Mutating a nanobody against an anti-sigma factor antagonist

The target is an anti-sigma factor antagonist from a Bacteroidales bacterium, possibly a single domain of it: MISINKRDRIDIISINSDRIDALTAENLKNEIARVLNKTHPMVILNLEGVYYIDSTGFGCLLTAYKTARDNYGVLKFACSETKVSESFHILNLNTVFEIFENLEDCIRSFSI

The starting binder is a nanobody, numbered sequentially along its chain: EVQLVESGGGLVQAGGSLRLSCVASGITSSDNIMAWYRQPPGNERDWVATIIDDFTRYADSVKGRFTVSRDNAKNTLYLQMNSLEPEDTATYYCWDFEGFIWGQGTLVTVSS

Predicted structure:
Amino acid sequence: MISINKRDRIDIISINSDRIDALTAENLKNEIARVLNKTHPMVILNLEGVYYIDSTGFGCLLTAYKTARDNYGVLKFACSETKVSESFHILNLNTVFEIFENLEDCIRSFSI
Amino acid sequence: EVQLVESGGGLVQAGGSLRLSCVASGITSSDNIMAWYRQPPGNERDWVATIIDDFTRYADSVKGRFTVSRDNAKNTLYLQMNSLEPEDTATYYCWDFEGFIWGQGTLVTVSS
């Protein structure tokens, strides 16, 4: 369901689906939670290639954010898909999530 | 195919209440992902509230006074506005995720 790549102390989660919806969200939520279930997690959720997120999918992302915060960690989002990125903005989720246009910028944000 | 029609705007005295409605037609999904915005005269469109199923968020300026809710049977989004202030004067717009569209807006004028 996910692929994990490490870059220094950052776990970079990539999603092996072009959708985060009711069909995929519960398994995805559980897999992400395992990555976040540690002290001070430093995690990027890379949404490249995800073209659609429904209400259950947004719920999954909100749960991940809460888990990271509860573990005193950092969860950031890389989102290059225009419609998904616009949806974050219109829903004002860009003030809840730290969202970057691409993975490289998101990685750099941890060094500064 | 998806259409949004806002209604319920009007003139109200400061301290009063209004309930706005946004009726969506052509919706085929049960997802409840919508937002309210407002555009004060001569200003940019500002975020007011977001609803994603049971998740709700509000702008600081309206928190505690405005409540968003949805009647799924009628495909209708509501904005209950209490304790209205002159600064709440604006055209109010709803936005729907499924249709990726805005309504035409409904004018609210709060007199002092």
């Amino acid at each position: 369901m996910i692929s994990i790549n490490k870059r220094d102390r950052i776990d970079i989660i990539s999603i092996n689906s072009d959708r985060i919806d009711a069909l995929t969200a519960e398994n995805l939520k559980n897999e992400i939670a395992r990555v976040l279930n540690k002290t001070h997690p430093m995690v990027i959720l890379n949404l490249e290639g995800v073209y659609y997120i429904d209400s259950t999918g947004f719920g999954c992302l909100l749960t991940a954010y809460k888990t990271a915060r509860d573990n005193y960690g950092v969860l950031k989002f890389a989102c290059s898909e225009t419609k998904v990125s616009e949806s974050f903005h219109i829903l004002n989720l860009n003030t809840v999530f730290e969202i970057f246009e691409n993975l490289e910028d998101c990685i750099r944000s941890f060094s500064i | 195919e998806v259409q949004l029609v806002e209604s319920g705007g009007g003139l109200v005295q400061a301290g009063g209440s209004l309930r706005l409605s946004c009726v969506a037609s052509g919706i085929t999904s049960s997802d409840n992902i919508m937002a309210w915005y407002r555009q004060p005269p001569g200003n940019e469109r500002d975020w007011v509230a977001t609803i994603i199923d049971d998740f709700t968020r509000y702008a600081d300026s309206v928190k505690g006074r405005f409540t968003v809710s949805r009647d799924n049977a009628k495909n209708t989004l509501y904005l209950q506005m209490n304790s209205l202030e002159p600064e709440d004067t604006a055209t109010y717009y709803c936005w729907d995720f499924e249709g990726f569209i805005w309504g035409q807006g409904t004018l609210v004028t709060v007199s002092s």

All structures and binding effects here are predicted rather than measured, and they may be mistaken.

1. In the binder's CDR1, Asp31 hydrogen-bonds to target Ser55 and sits near the like charge of target Asp54. In CDR3, Phe100 rests against target Lys83 and Glu86. Should D31E+F100P be considered a downgrade from the starting design? Yes, a large predicted downgrade. Glu31 forms a salt bridge with target Lys29, but Pro100 makes no lasting contact and the pose shifts. Binder Tyr37 stops packing against target Ile90, and binder Thr50 loses its hydrogen bond to the backbone of target Leu91, losses that probably outweigh the new contacts.

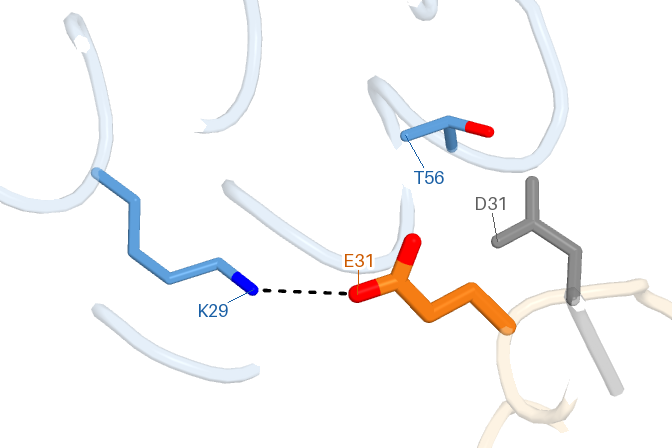
D31E near target Lys29 and Thr56, with the old binder laid onto the new pose, the old side chain gray, the new one orange and target residues blue. Only one of the repeated predictions is pictured each time, with dashes for its possible hydrogen bonds; the text follows the consensus of the predictions, so the two can differ.

2. In the binder's CDR2, Ile52 lies against target Ser55 and Phe58, and Asp53 hydrogen-bonds to that serine. Trp95 of CDR3 covers target Ile90 and Leu91. Would you expect I52H+D53Q+W95M to destabilise the complex? Yes, it is likely destabilised severely. No reliable binding arrangement emerges. A polar histidine may suit the greasy surface around target Phe58 poorly, but any of the mutations could be responsible.

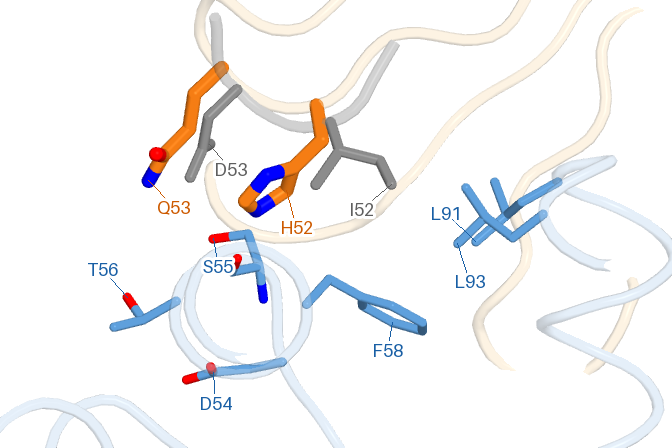
I52H+D53Q laid onto the earlier design's pose, near target Ser55, Phe58 and Leu91.

3. Binder Trp95 touches target Ile90 and Leu91, while its CDR3 neighbour Phe97 touches target Tyr52, Phe58 and Ser87. Is predicted binding preserved in W95L+F97V? Yes, essentially preserved, and the starting design is kept. Leu95 still reaches target Ile90, Val97 meets target Ser87, Ile90 and Leu91, and binder Glu98 gains a hydrogen bond to target Tyr52. Smaller hydrophobic side chains can apparently share the work of these aromatic rings.

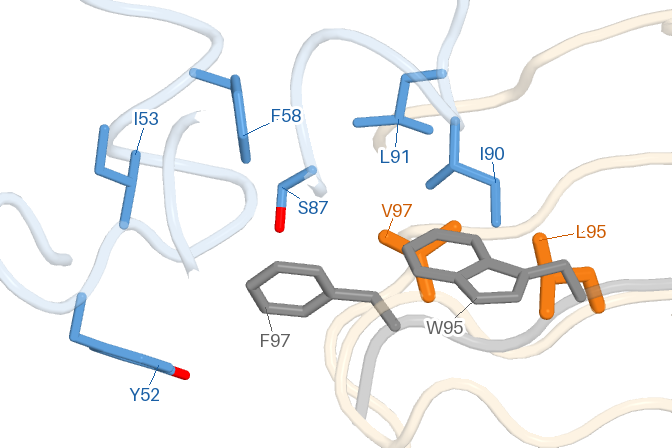
W95L+F97V among target Tyr52, Phe58, Ser87, Ile90 and Leu91.

4. Binder Ala35, in CDR1, only grazes target Ile90. In CDR2, Asp53 hydrogen-bonds to target Ser55, and Phe55 leans on target Leu62 and Leu93. How does A35G+D53T+F55L change predicted binding? It erodes it sharply. The model cannot place the binder with confidence. Glycine may loosen the binder's fold and leucine may cover the target's leucines less well, though neither effect is isolated.

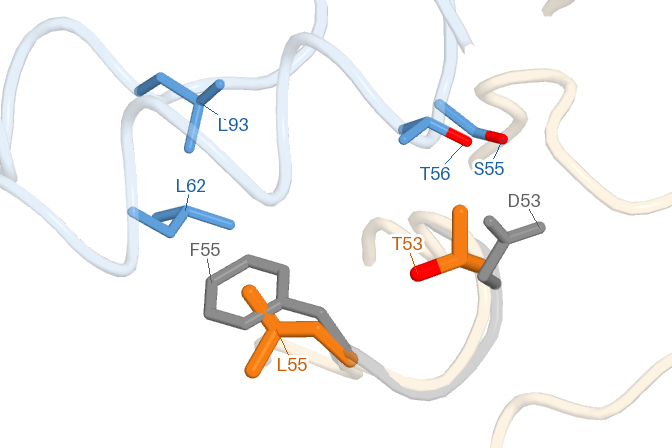
D53T+F55L laid onto the earlier design's pose, near target Ser55, Leu62 and Leu93.

5. Binder Asp31 bonds to target Ser55 near the acidic target Asp54. Ile33, also in CDR1, contacts target Asp54, Ser55, Phe58 and Leu91, and binder Phe100 contacts target Lys83 and Glu86. Is D31N+I33A+F100R a gain, a loss or a wash? A predicted gain, making this the best design so far. Asn31 and Arg100 only brush the target, while Ala33 hydrogen-bonds through its backbone to target Ser55. Binder Ile52 now reaches target Leu62 and Leu93, although binder Asp53 and Arg57 each lose a hydrogen bond. Relief of charge repulsion and a closer backbone approach are both plausible explanations.

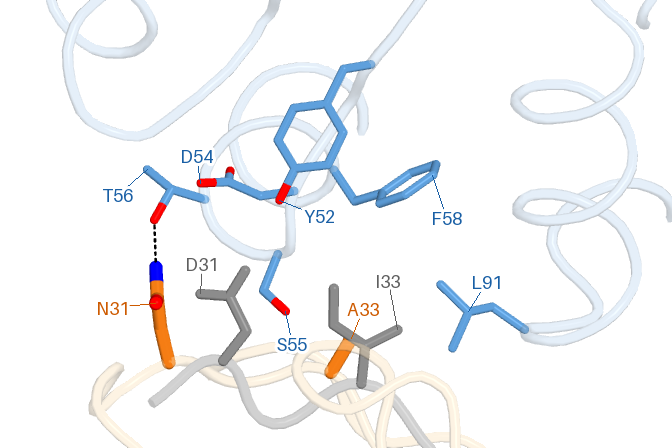
D31N+I33A beside target Asp54, Ser55, Phe58 and Leu91.

6. Binder Thr50, in CDR2, both hydrogen-bonds to the backbone of target Leu91 and packs against that residue. Binder Arg100 skims target Tyr52, Ile53 and Ser87. What is the predicted outcome of T50S+R100K? A large reduction in binding. Ser50 keeps the hydrogen bond but loses the packing, and Lys100 finds no consistent partner. Threonine's methyl group may matter because it fills space beside the leucine and steadies the hydroxyl.

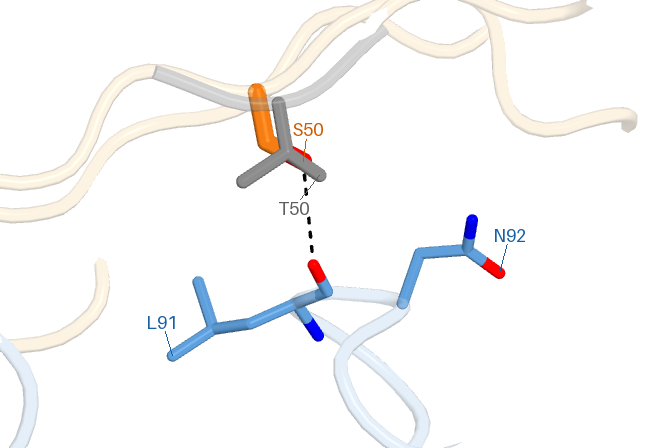
T50S next to target Leu91 and Asn92.

7. In the binder's CDR1, Asn32 lightly touches target Ser55, while Ala33 bonds to that serine through its backbone and contacts target Leu91. Is N32D+A33M a downgrade from the best design so far? Yes, a predicted downgrade. Asp32 hydrogen-bonds to target Ser55 and Met33 adds contact with target Asp54, but the backbone bond from position 33 disappears. Returning bulk and negative charge to this loop, close to a target aspartate, may cost more than the new contacts supply.

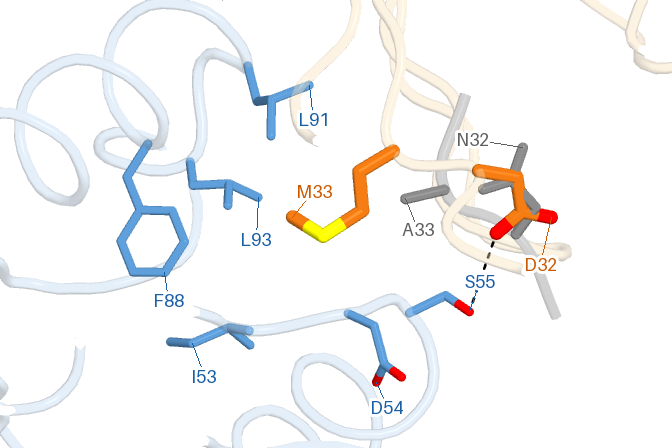
N32D+A33M near target Asp54, Ser55 and Leu91.

8. Binder Phe97 now contacts target Ile53, Asp54, Phe58, Ser87 and Leu91, and binder Arg100 remains at the fringe of the interface. Would you expect F97I+R100K to destabilise the complex? No, the complex is likely stabilised, and this becomes the best design so far. Ile97 rests only on target Phe58 and Lys100 just reaches target Ser87, so the contacts do not explain the gain. R100K also appears in trial 6, which points to T50S as the likelier cause of that loss.

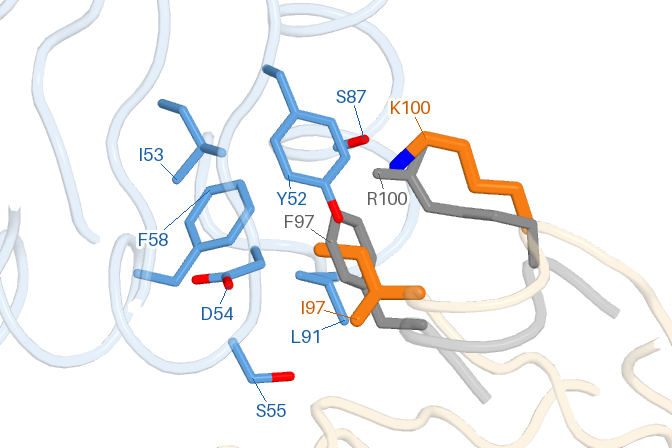
F97I+R100K among target Tyr52, Ile53, Asp54, Phe58, Ser87 and Leu91.

9. Binder Asn31 makes only glancing contact with target Ser55, as does binder Ala35 with target Ile90. Is predicted binding preserved in N31M+A35M? No, it is greatly reduced. No dependable model of the complex results. Light contact need not mean spare room, and methionine at 35 may crowd target Ile90 or the binder's own side chains. The mutation at 31 could also contribute.

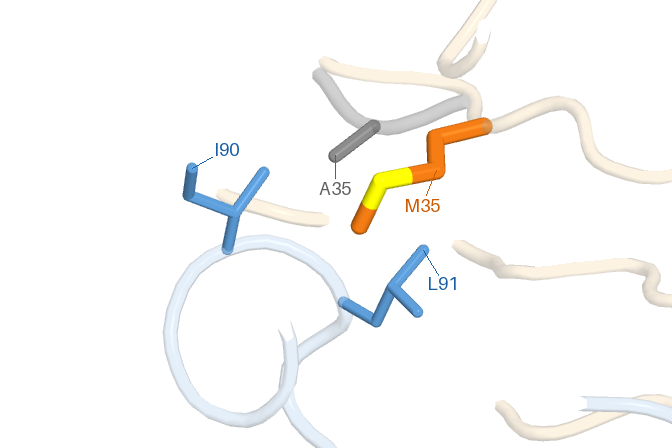
A35M beside target Ile90 and Leu91.

10. In the best design so far, Asn32 hydrogen-bonds to target Ser55 and Phe55 sits against target Leu62. Arg57, in CDR2, hydrogen-bonds to target Thr95 and lies along target Val96. How does N32I+F55M+R57F change predicted binding? It erodes it. Met55 retains target Leu62, and Phe57 touches target Leu62 and Val96, but neither Ile32 nor Phe57 can form the old side-chain hydrogen bonds. Extra hydrophobic contact and a new backbone bond from binder Asn31 to target Ser55 seem insufficient compensation.

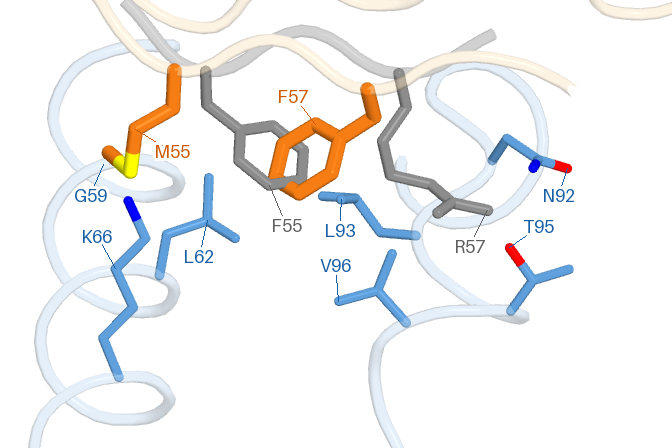
F55M+R57F near target Leu62, Thr95 and Val96.

11. Binder Asn32 bonds to target Ser55, and binder Phe55 contacts target Leu62. Is N32A+F55L a gain, a loss or a wash? A heavy predicted loss. Ala32 gives up the hydrogen bond, while Leu55 still meets target Leu62. These modest changes hardly account for so large a drop, but F55L also figures in trial 4, hinting that the broad aromatic ring matters.

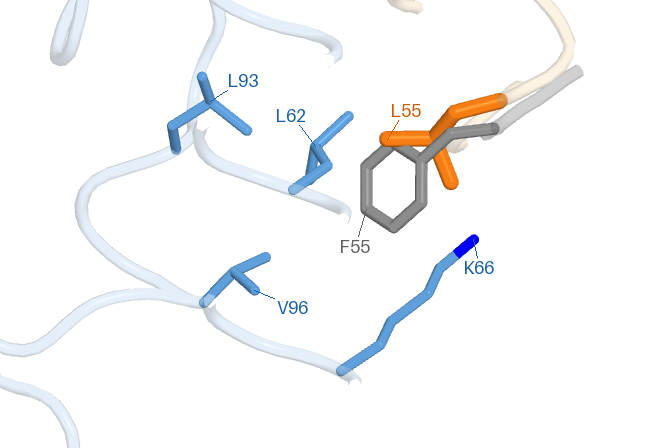
F55L near target Leu62, Leu93 and Val96.

12. Binder Asp53 no longer has a stable partner on the target, and binder Ile97 touches target Phe58. What is the predicted outcome of D53L+I97N? An improvement, and the variant is carried forward as the best design so far. Leu53 settles against target Ser55, and Asn97 hydrogen-bonds to target Ser87 and the backbone of target Ile53. The bonding to target Ser55 passes from binder Asn32 and Ala33 to the backbone of binder Asn31. The amide at 97 probably satisfies polar groups that isoleucine cannot, though removing an idle charge at 53 may help too.

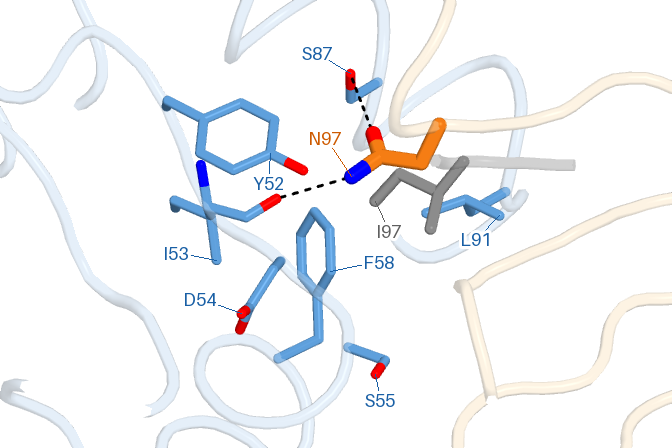
I97N among target Ile53, Phe58 and Ser87.

13. Binder Ala35 grazes target Ile90 and Leu91, binder Ile52 nestles against target Ser55, Phe58 and Leu93, and Glu98 of CDR3 brushes target Tyr52. Should A35Y+I52L+E98Y be considered a downgrade? Yes, a steep predicted downgrade. The binder's placement becomes too uncertain to read contacts from. Glycine, methionine and tyrosine at 35 all accompany this result, suggesting a space sized for alanine, although each comes with other mutations.

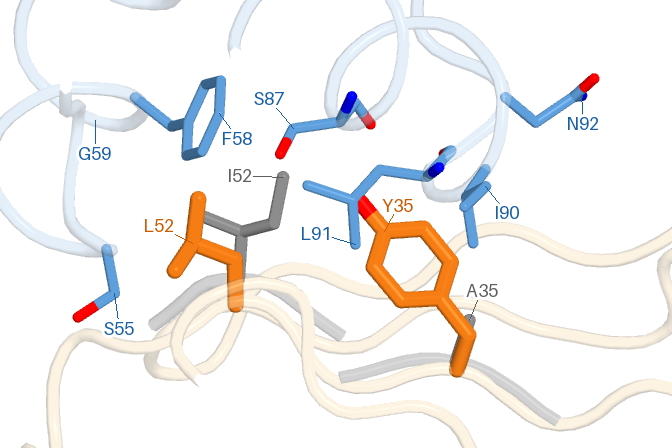
A35Y+I52L laid onto the earlier design's pose, near target Phe58, Ile90 and Leu91.

14. In the binder's CDR2, Thr50 bonds to the backbone of target Leu91, Ile52 contacts target Ser55, Phe58 and Leu93, and Leu53 contacts target Ser55. Would you expect T50Y+I52M+L53I to destabilise the complex? Yes, it is likely destabilised greatly. Tyr50 lies against target Leu91 and Leu93 but loses the hydrogen bond. Met52 trades target Leu93 for Leu91, and Ile53 moves to target Thr56. Together with trial 6, this suggests that position 50 needs both threonine's compact shape and its well-placed hydroxyl.

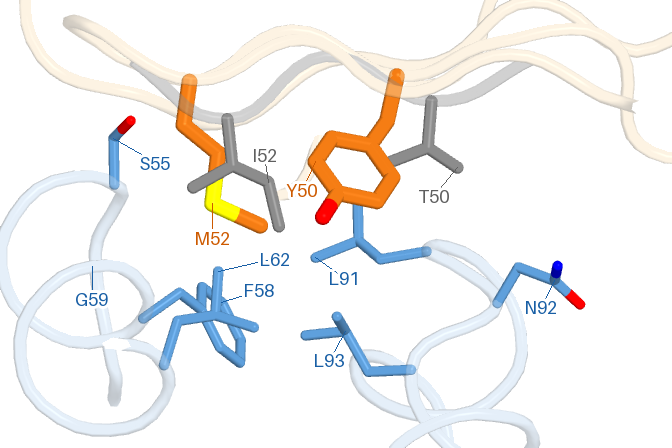
T50Y+I52M near target Ser55, Phe58, Leu91 and Leu93.

15. Binder Leu53 rests on target Ser55, and binder Phe55 on target Leu62. Is predicted binding preserved in L53F+F55M? No, it is reduced. Phe53 spreads over target Ser55 and Thr56, but Met55 scarcely reaches target Leu62. A flexible methionine probably covers this hydrophobic spot less well than a ring does, consistent with the losses in every variant that replaces binder Phe55.

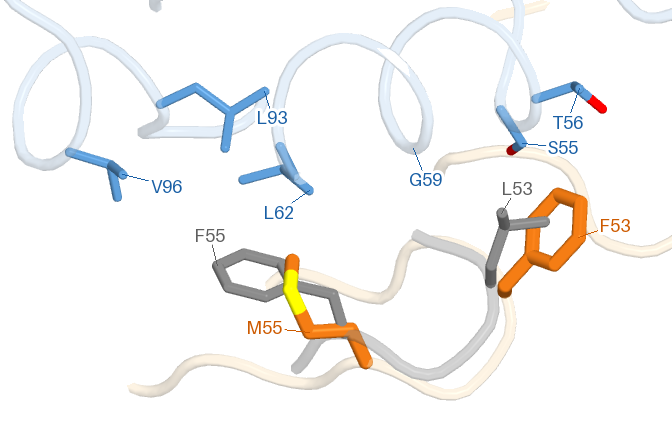
L53F+F55M near target Ser55, Thr56 and Leu62.

16. Binder Leu53 touches target Ser55, binder Arg57 bonds to target Thr95 and lies along Val96, and binder Lys100 now hydrogen-bonds to target Ser87. How does L53G+R57N+K100H change predicted binding? It leaves it about as is, so the design from trial 12 stays. Asn57 loses the bond to target Thr95, but Gly53 bonds through its backbone to target Ser55, and His100 hydrogen-bonds to target Glu86 and the backbone of target Lys83. The gains and losses may simply cancel.

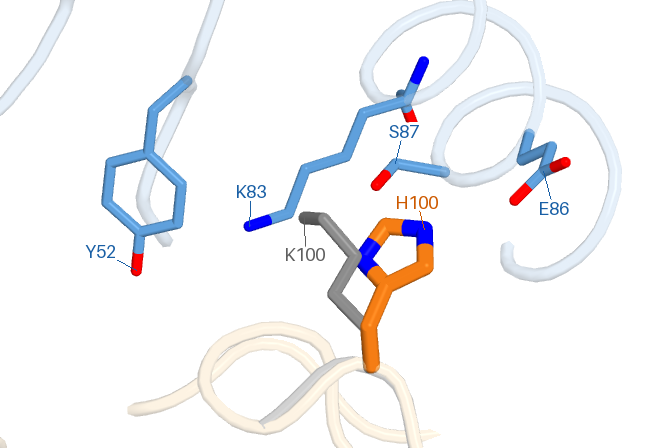
K100H beside target Lys83, Glu86 and Ser87.

17. Binder Asn31 bonds through its backbone to target Ser55, which binder Asn32 only skims. Binder Ile52 contacts target Ser55, Phe58 and Leu93. Is N31I+N32H+I52L a gain, a loss or a wash? A predicted loss. Ile31 falls out of contact, His32 adds nothing evident, and Leu52 no longer reaches target Leu93. The loop may sit differently without asparagine, and isoleucine's branching may fit position 52 better than leucine's.

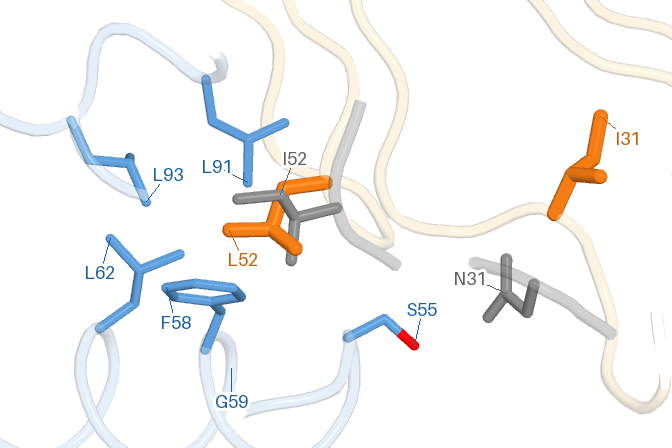
N31I+I52L near target Ser55, Phe58 and Leu93.

The best design overall comes from trial 12 and carries D31N+I33A+D53L+F97N+F100K. Its interface is modelled with confidence, and it is predicted to bind far better than the starting nanobody.

Its sequence is: EVQLVESGGGLVQAGGSLRLSCVASGITSSNNAMAWYRQPPGNERDWVATIILDFTRYADSVKGRFTVSRDNAKNTLYLQMNSLEPEDTATYYCWDNEGKIWGQGTLVTVSS

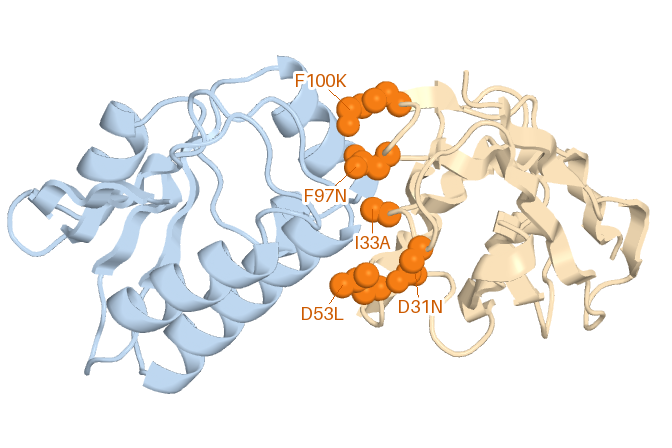
The final complex, with the target pale blue, the binder pale orange and the side chains that differ from the start shown as orange spheres.

The predictions favor a binder that covers the target's hydrophobic helical surface at Phe58, Leu62, Ile90, Leu91 and Leu93. Binder Ile52, Phe55 and Trp95 supply much of that cover, with framework Tyr37 and Trp102 against target Ile90. Binder Tyr37 and Thr50 also hydrogen-bond to the backbone of target Ile90 and Leu91, respectively. The preferred side chains are threonine at binder position 50, isoleucine at 52, an aromatic ring at 55 and alanine at 33 and 35.

Around that patch, the predictions favor polar partners: binder Asn97 for target Ser87 and the Ile53 backbone, binder Arg57 for target Thr95, and uncharged binder Asn31 near target Asp54 and Ser55. Binder positions 53, 57, 95 and 100 tolerate some substitutions in combination. What the predictions disfavor is acidic CDR1 residues near target Asp54, resizing binder Ala35, and trading hydrogen bonds for hydrophobic bulk. Because every trial combines mutations, each of these single-position preferences remains an inference.